User: The target is a rhodanese-like domain-containing protein from Coprococcus.

Target sequence: MAFQLISAREAESLMDHWEYVVIDLRNDRDYRKGHMQGALNLPYEFLDHYIEKLPKSRRYILYCSHGGASMLAGRRMSEQGLDVLSISGGILSYRGRLFV

Starting minibinder: RKKWRIIVLLLGGDPDYEIEGDAEVEVEVEGNEVKLRIGDHEIIIRPKEPVHVLLASDDDEELLIIFLPPKSKKDTKNAKKLLKKIKKAIKEQ

In silico complex, binder last:
């Protein structure tokens, strides 16, 4: 099952909607230096632990630093039946406000 | 208070520390603080704990997922204390 790639700008327009959950797949250190508004820090290295607990009633916007890990995570989450969007170019492509 | 399915995950930890249960819960989020009222128990999650909360609604049921991604042995110890409080609150309601 395919997942979708979106730009950071497209992600910004979606994040205000209740149904979307933003997941920051980076380590805690990078997250604390700045993350997208409301993002949950669920590091990619623990994907196997949390992936099956994620509710299917929500939609997911994933990012990492450059986009690689979020593509991998997105494919696996989509295979589990989750509705997933991955930010192409990661948070480094994002020009909006970051939160700490 | 609403009826919630509660899941608590200690990321990177032993699966034996996972909680899954149902409870009537009052959830209040004030800034960086999350307060849970389950029966007579009040559980307060503060900013110094590495905690993320995910809320979802599905078929008129509420889902509360708490992710505990500890960064240190101290964080792990605090996370286990939190897990025990939540588990006790669910059991004693």
């Amino acid at each position: 099952m395919a997942f979708q790639l979106i730009s950071a700008r497209e992600a910004e327009s979606l994040m205000d909607h209740w149904e979307y959950v933003v997941i920051d797949l980076r380590n805690d250190r990078d997250y604390r230096k700045g993350h997208m508004q409301g993002a949950l820090n669920l590091p990619y290295e623990f994907l196997d632990h949390y992936i099956e607990k994620l509710p299917k009633s929500r939609r997911y916007i994933l990012y990492c630093s450059h986009g690689g890990a979020s593509m991998l995570a997105g494919r696996r989450m989509s295979e589990q039946g989750l509705d997933v969007l991955s930010i192409s170019g990661g948070i480094l492509s994002y020009r909006g406000r970051l939160f700490v | 208070r609403k009826k919630w399915r509660i899941i608590v995950l200690l990321l990177g930890g032993d699966p034996d520390y996972e909680i899954e249960g149902d409870a009537e819960v009052e959830v209040e989020v004030e800034g960086n603080e999350v307060k849970l009222r389950i029966g007579d128990h009040e559980i307060i999650i503060r900013p110094k704990e590495p905690v993320h909360v995910l809320l979802a609604s599905d078929d008129d049921e509420e889902l509360l997922i708490i992710f505990l991604p500890p960064k240190s042995k101290k964080d792990t110890k605090n996370a286990k204390k939190l897990l025990k409080k939540i588990k006790k609150a669910i059991k004693e309601q």

All structures and outcomes here are computed predictions, untested by experiment.

Binder L55 hydrogen-bonds through its backbone to target R58, and binder A56 rests against target P55 and R58. Does L55Q+A56M leave the target bound more firmly than the starting template does?

Advisor: No, far less firmly, by prediction. The mutant has no reliable placement on the target. Methionine may be too large for alanine's spot, but either mutation could be responsible.

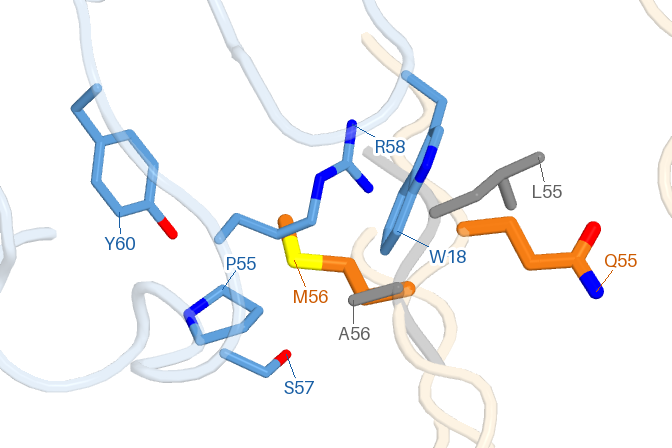
L55Q+A56M near target P55 and R58, with old side chains gray, new ones orange and target residues blue. Dashes in these pictures mark polar contacts in a single prediction; the text counts only contacts that most of the models share.

User: Binder L11 touches target F46, H49 and Y50, and the binder's G12 backbone bonds to that histidine. Does L11Q+G12W help or hurt?

Advisor: It hurts predicted binding. The glutamine instead meets target P43 and the N41 backbone, while the tryptophan only grazes target F46. Leaving the aromatic patch probably costs more than these contacts repay.

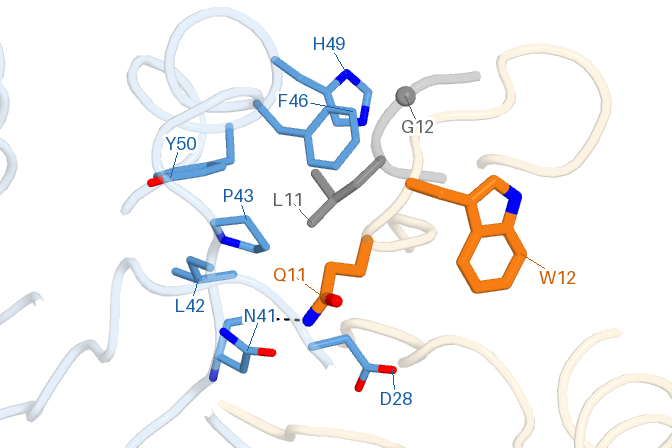
L11Q+G12W beside target N41, P43, F46, H49 and Y50.

User: Binder I7 leans on target K53, binder E20 forms a salt bridge with it, and binder F67 touches target L42. Predict the effect of I7W+E20D+F67L on complex formation.

Advisor: It is predicted to be strongly disfavoured. No dependable arrangement emerges, so crowding by tryptophan and the shorter reach of aspartate and leucine are only possible causes.

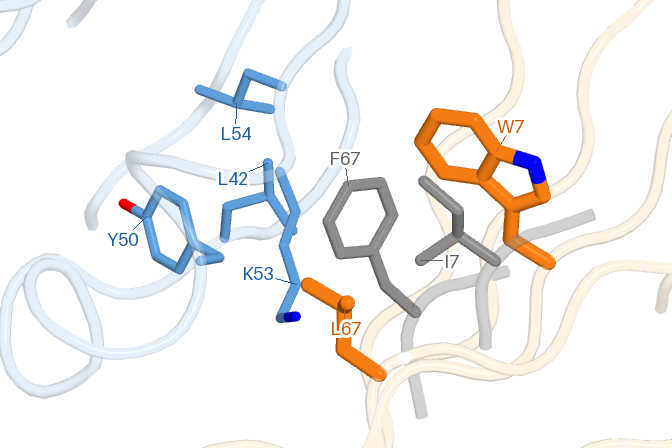
I7W and F67L with target L42, Y50, K53 and L54.

User: Binder L9 contacts target Y50 and K53, binder D58 grazes target S57, and binder P69 has no lasting partner. Is binding gained or reduced with L9F+D58E+P69K?

Advisor: Gained, as modelled, and this mutant becomes the template. The phenylalanine adds target H49. The glutamate reaches target P55 and bonds to the K56 and S57 backbone. The lysine pairs with target D28 and hydrogen-bonds to N41. Longer reach and complementary charge plausibly help, though no mutation is tested alone.

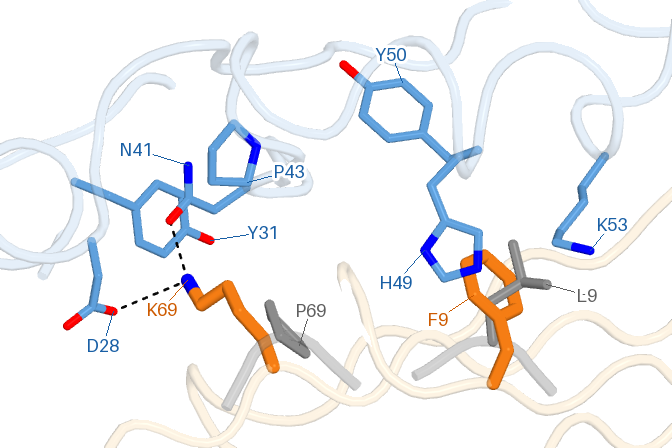
L9F and P69K with target D28, N41, H49, Y50 and K53.

User: On one binder strand, L54 sits against target V21 and P55, while E58 holds the target's P55 to S57 loop. Does L54E+E58G bind more firmly than the template?

Advisor: No, it is expected to bind far less firmly, and its position is uncertain. A charge likely suits that nonpolar patch poorly, and glycine has no side chain to hold the loop.

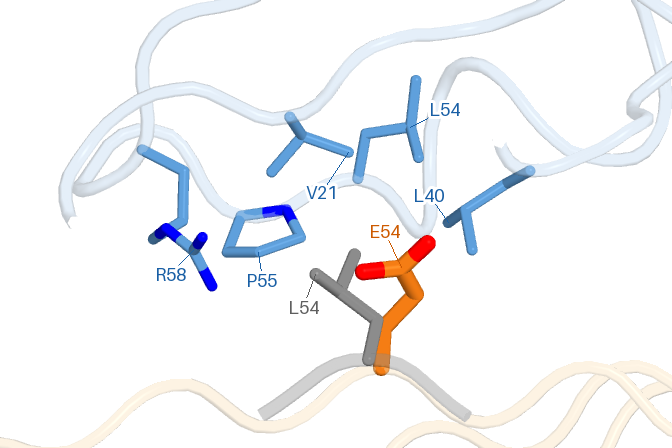
L54E, laid onto the template's pose, near target V21, L40 and P55.

User: Binder L11 now touches target F46 and Y50, and binder L63 touches target P55. Does L11H+L63F help or hurt?

Advisor: It hurts predicted binding badly. The phenylalanine keeps target P55, but the histidine trades target Y50 for L42, and binder E18 loses its salt bridge to target K53. A polar ring may fit the aromatic patch poorly.

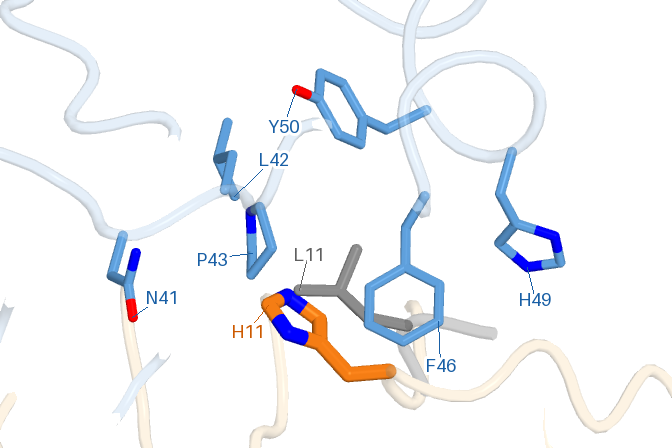
L11H beside target L42, F46 and Y50.

User: Binder A56 rests on target P55 and R58, and binder F67 on target L42 and L54. What does A56F+F67Y do to complex formation?

Advisor: It is predicted to be strongly disfavoured. The new phenylalanine only skims target W18. The tyrosine bonds to the target's N41 backbone, while binder H52 loses its bond there. The hydroxyl may compete with histidine, or the bulk at binder position 56 may displace its strand.

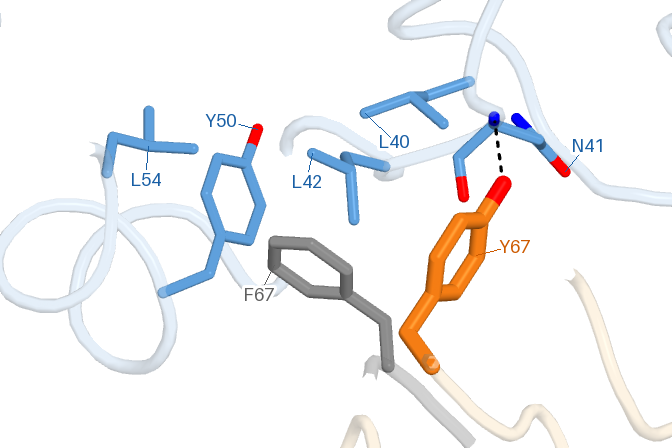
F67Y with target L40, N41 and L42.

User: Binder L11 lies against target F46 and Y50, and binder E18 bonds to target H49 and K53. Is binding gained or reduced with L11Y+E18N?

Advisor: Greatly reduced, in the prediction. The tyrosine meets target L42, P43 and F46 but misses Y50, and the asparagine finds no stable partner. Losing both the aromatic contact and the charge pair probably matters.

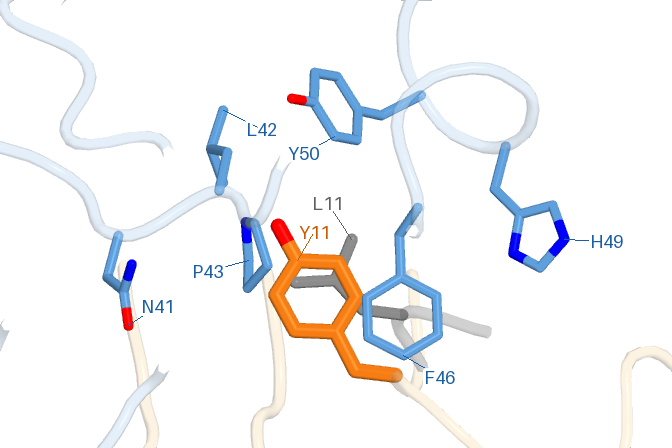
L11Y near target L42, P43, F46 and Y50.

User: Binder F9 covers target H49, Y50 and K53, and binder G13 brushes the histidine. I'm curious whether F9W+G13Q holds the target more firmly.

Advisor: No, less firmly, as computed. The tryptophan keeps target H49 and Y50 but loses K53, while the glutamine adds nothing. Binder E58 also lets go of target S57, so the larger ring may shift the binder.

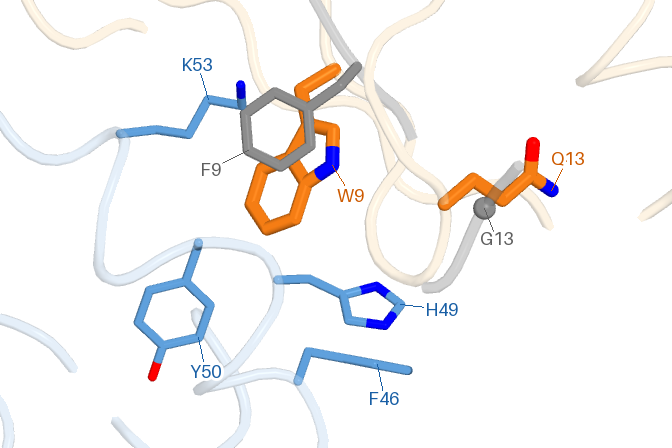
F9W+G13Q with target H49, Y50 and K53.

User: Binder L63 touches target P55, while T76, in the binder's helix, has no persistent target contact. Does L63D+T76L help or hurt?

Advisor: It helps predicted binding, and both mutations enter the template. The aspartate still touches target P55, and the leucine stays off the interface. Binder K71 gains a salt bridge to target D28, though binder E58 loses some contacts. These changes don't clearly explain the gain; leucine might stabilize the helix.

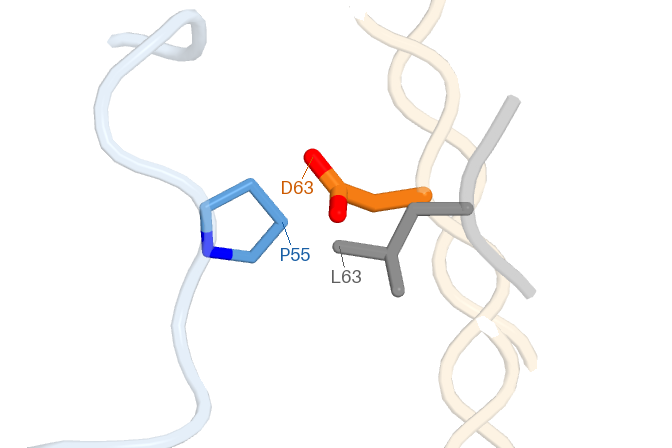
L63D beside target P55.

User: Binder I7 touches target K53, and binder F9 covers target H49, Y50 and K53. Predict how I7V+F9L affects complex formation.

Advisor: It is predicted to be favoured, making this the template. The valine keeps target K53, and the restored leucine touches target Y50 and K53. Binder R5 now bonds to the target's K53 backbone and binder L11 reaches target H49, although binder E18 loses its salt bridge. Smaller side chains may let this strand settle better.

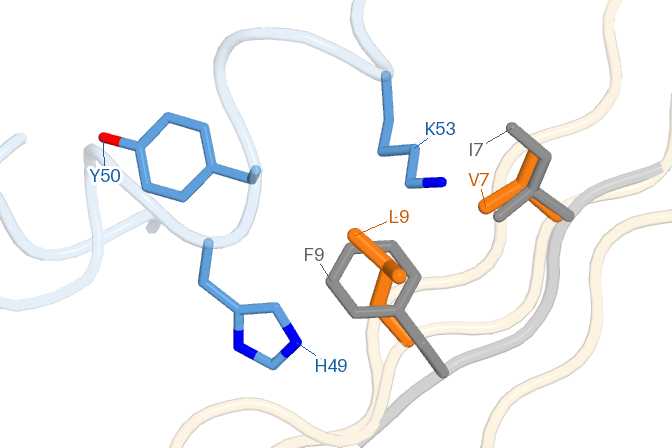
I7V+F9L with target H49, Y50 and K53.

User: Binder L10 grazes target H49, binder E20 pairs with target K53, and the binder's L55 backbone bonds to target R58. Is binding gained or reduced with L10Y+E20V+L55Y?

Advisor: Predicted binding is reduced. Both tyrosines keep the old contacts, but valine cannot form the salt bridge, and binder R5 and V7 lose target K53 too. Binder Y17 and I65 now touch that lysine, apparently without compensating.

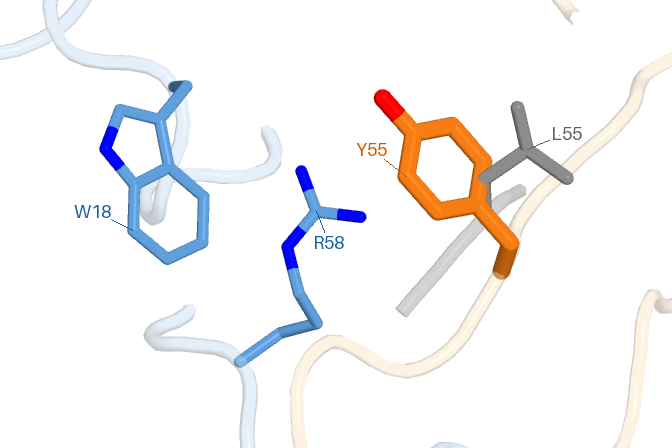
L55Y near target W18 and R58.

User: Binder L55 has that backbone bond to target R58, and binder S57 has no regular partner. Does L55N+S57D leave the target bound more firmly?

Advisor: No, far less firmly, by prediction. The backbone bond persists and the aspartate stays unengaged, so the contacts offer no explanation. Both new residues are poor strand formers, which may unsettle this binder strand.

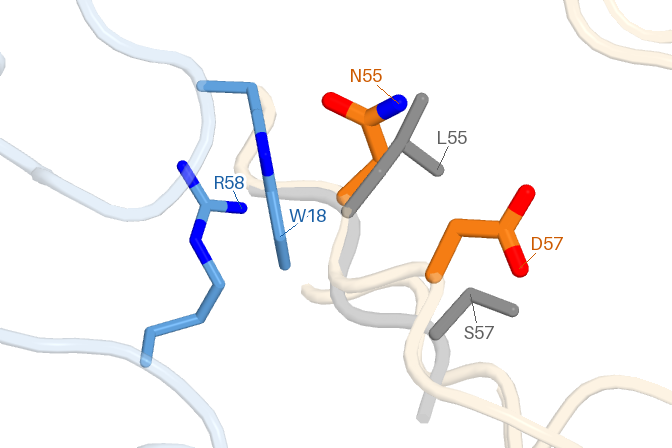
L55N+S57D near target W18 and R58.

User: Binder L11 touches target F46, H49 and Y50, and binder L55 still bonds to target R58. Does L11F+L55N help or hurt?

Advisor: It hurts modelled binding. The phenylalanine keeps leucine's partners and adds target L42 and P43, and the backbone bond survives. Contacts again don't explain the loss, but asparagine in the strand is a suspect.

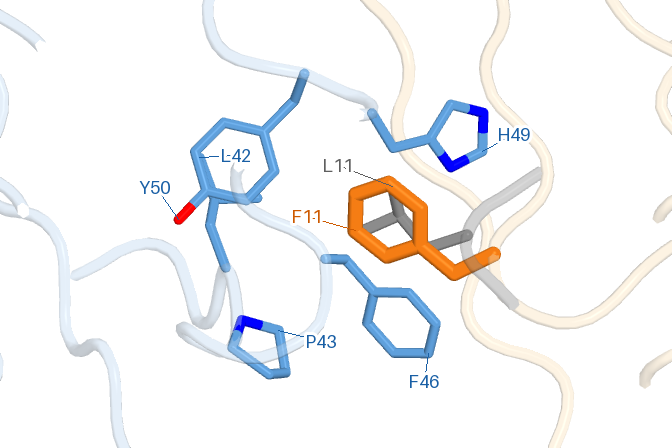
L11F with target L42, P43, F46, H49 and Y50.

User: Binder L11 sits on the same aromatic patch, and binder K71 pairs with target D28 near the positive R32. Predict the effect of L11F+K71R on complex formation.

Advisor: It is predicted to be about unaffected, so the template stays. The phenylalanine again spreads onto target L42 and P43. The arginine keeps the salt bridge and touches the like-charged target R32. Phenylalanine thus seems tolerated, which points to L55N in the previous mutant, unless K71R masks a cost.

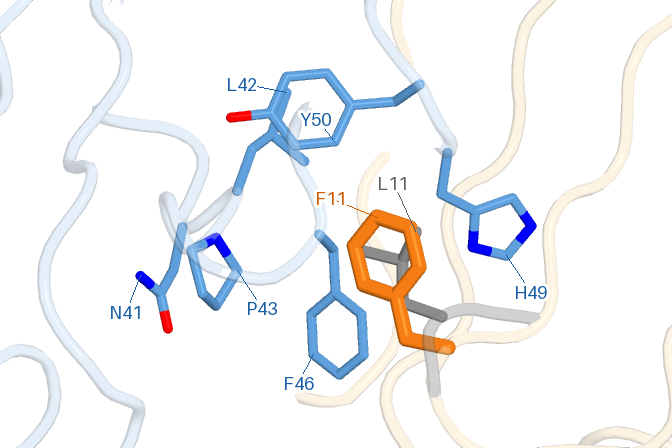
L11F among target N41, L42, P43, F46, H49 and Y50.

User: Binder E49 touches target Y31 near the like-charged D28. Binder L54 fits against target V21, L40 and P55, and binder F67 against target L42. Is binding gained or reduced with E49D+L54I+F67Q?

Advisor: Sharply reduced, in the prediction, with no trustworthy bound arrangement. Isoleucine's different branching and glutamine's polarity may spoil the nonpolar contacts, but their effects cannot be separated from that of E49D.

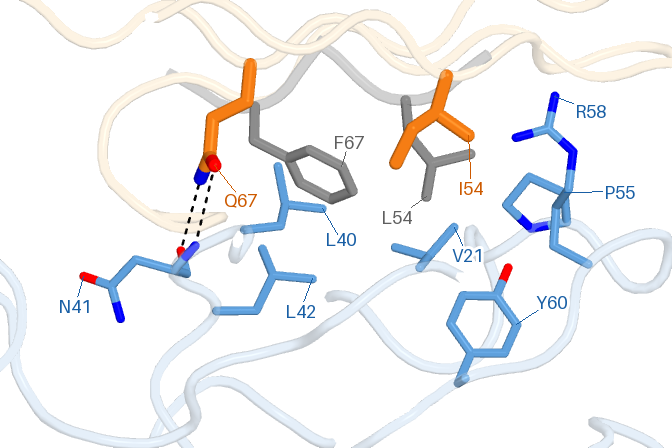
L54I and F67Q with target V21, L40, L42 and P55.

User: Which design comes out best, and what does this target want?

Advisor: The best carries I7V+D58E+L63D+P69K+T76L. It is predicted to bind far better than the start, with a confidently modelled interface.

Final sequence: RKKWRIVVLLLGGDPDYEIEGDAEVEVEVEGNEVKLRIGDHEIIIRPKEPVHVLLASEDDEEDLIIFLKPKSKKDLKNAKKLLKKIKKAIKEQ

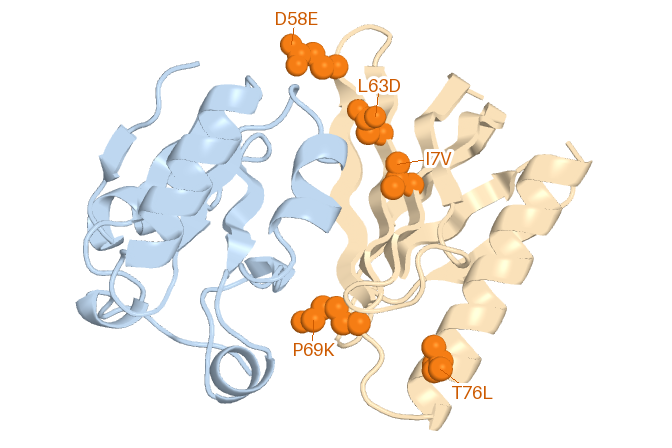
The final complex, with the target pale blue, the binder pale orange and side chains that differ from the start as orange spheres.

The predictions favour a nonpolar centre: binder L54 on target V21, L40 and P55, binder F67 on target L42, and a small A56 against target P55 and R58. Moderately sized hydrophobic residues at binder positions 7, 9 and 11 cover target F46, H49, Y50 and K53, with phenylalanine apparently tolerated at 11.

Around that centre, they favour polar partners: binder E20 and R5 for target K53, binder E18 for target H49, binder H52 and K69 for target N41, and positive charges at binder 69 and 71 for target D28.

Because mutations come in groups, what to avoid is less certain. On the binder, the predictions argue against polar residues at 11 or 67, charge at 54, bulk at 56, tryptophan at 7 or 9, and replacing E18, E20 or L55.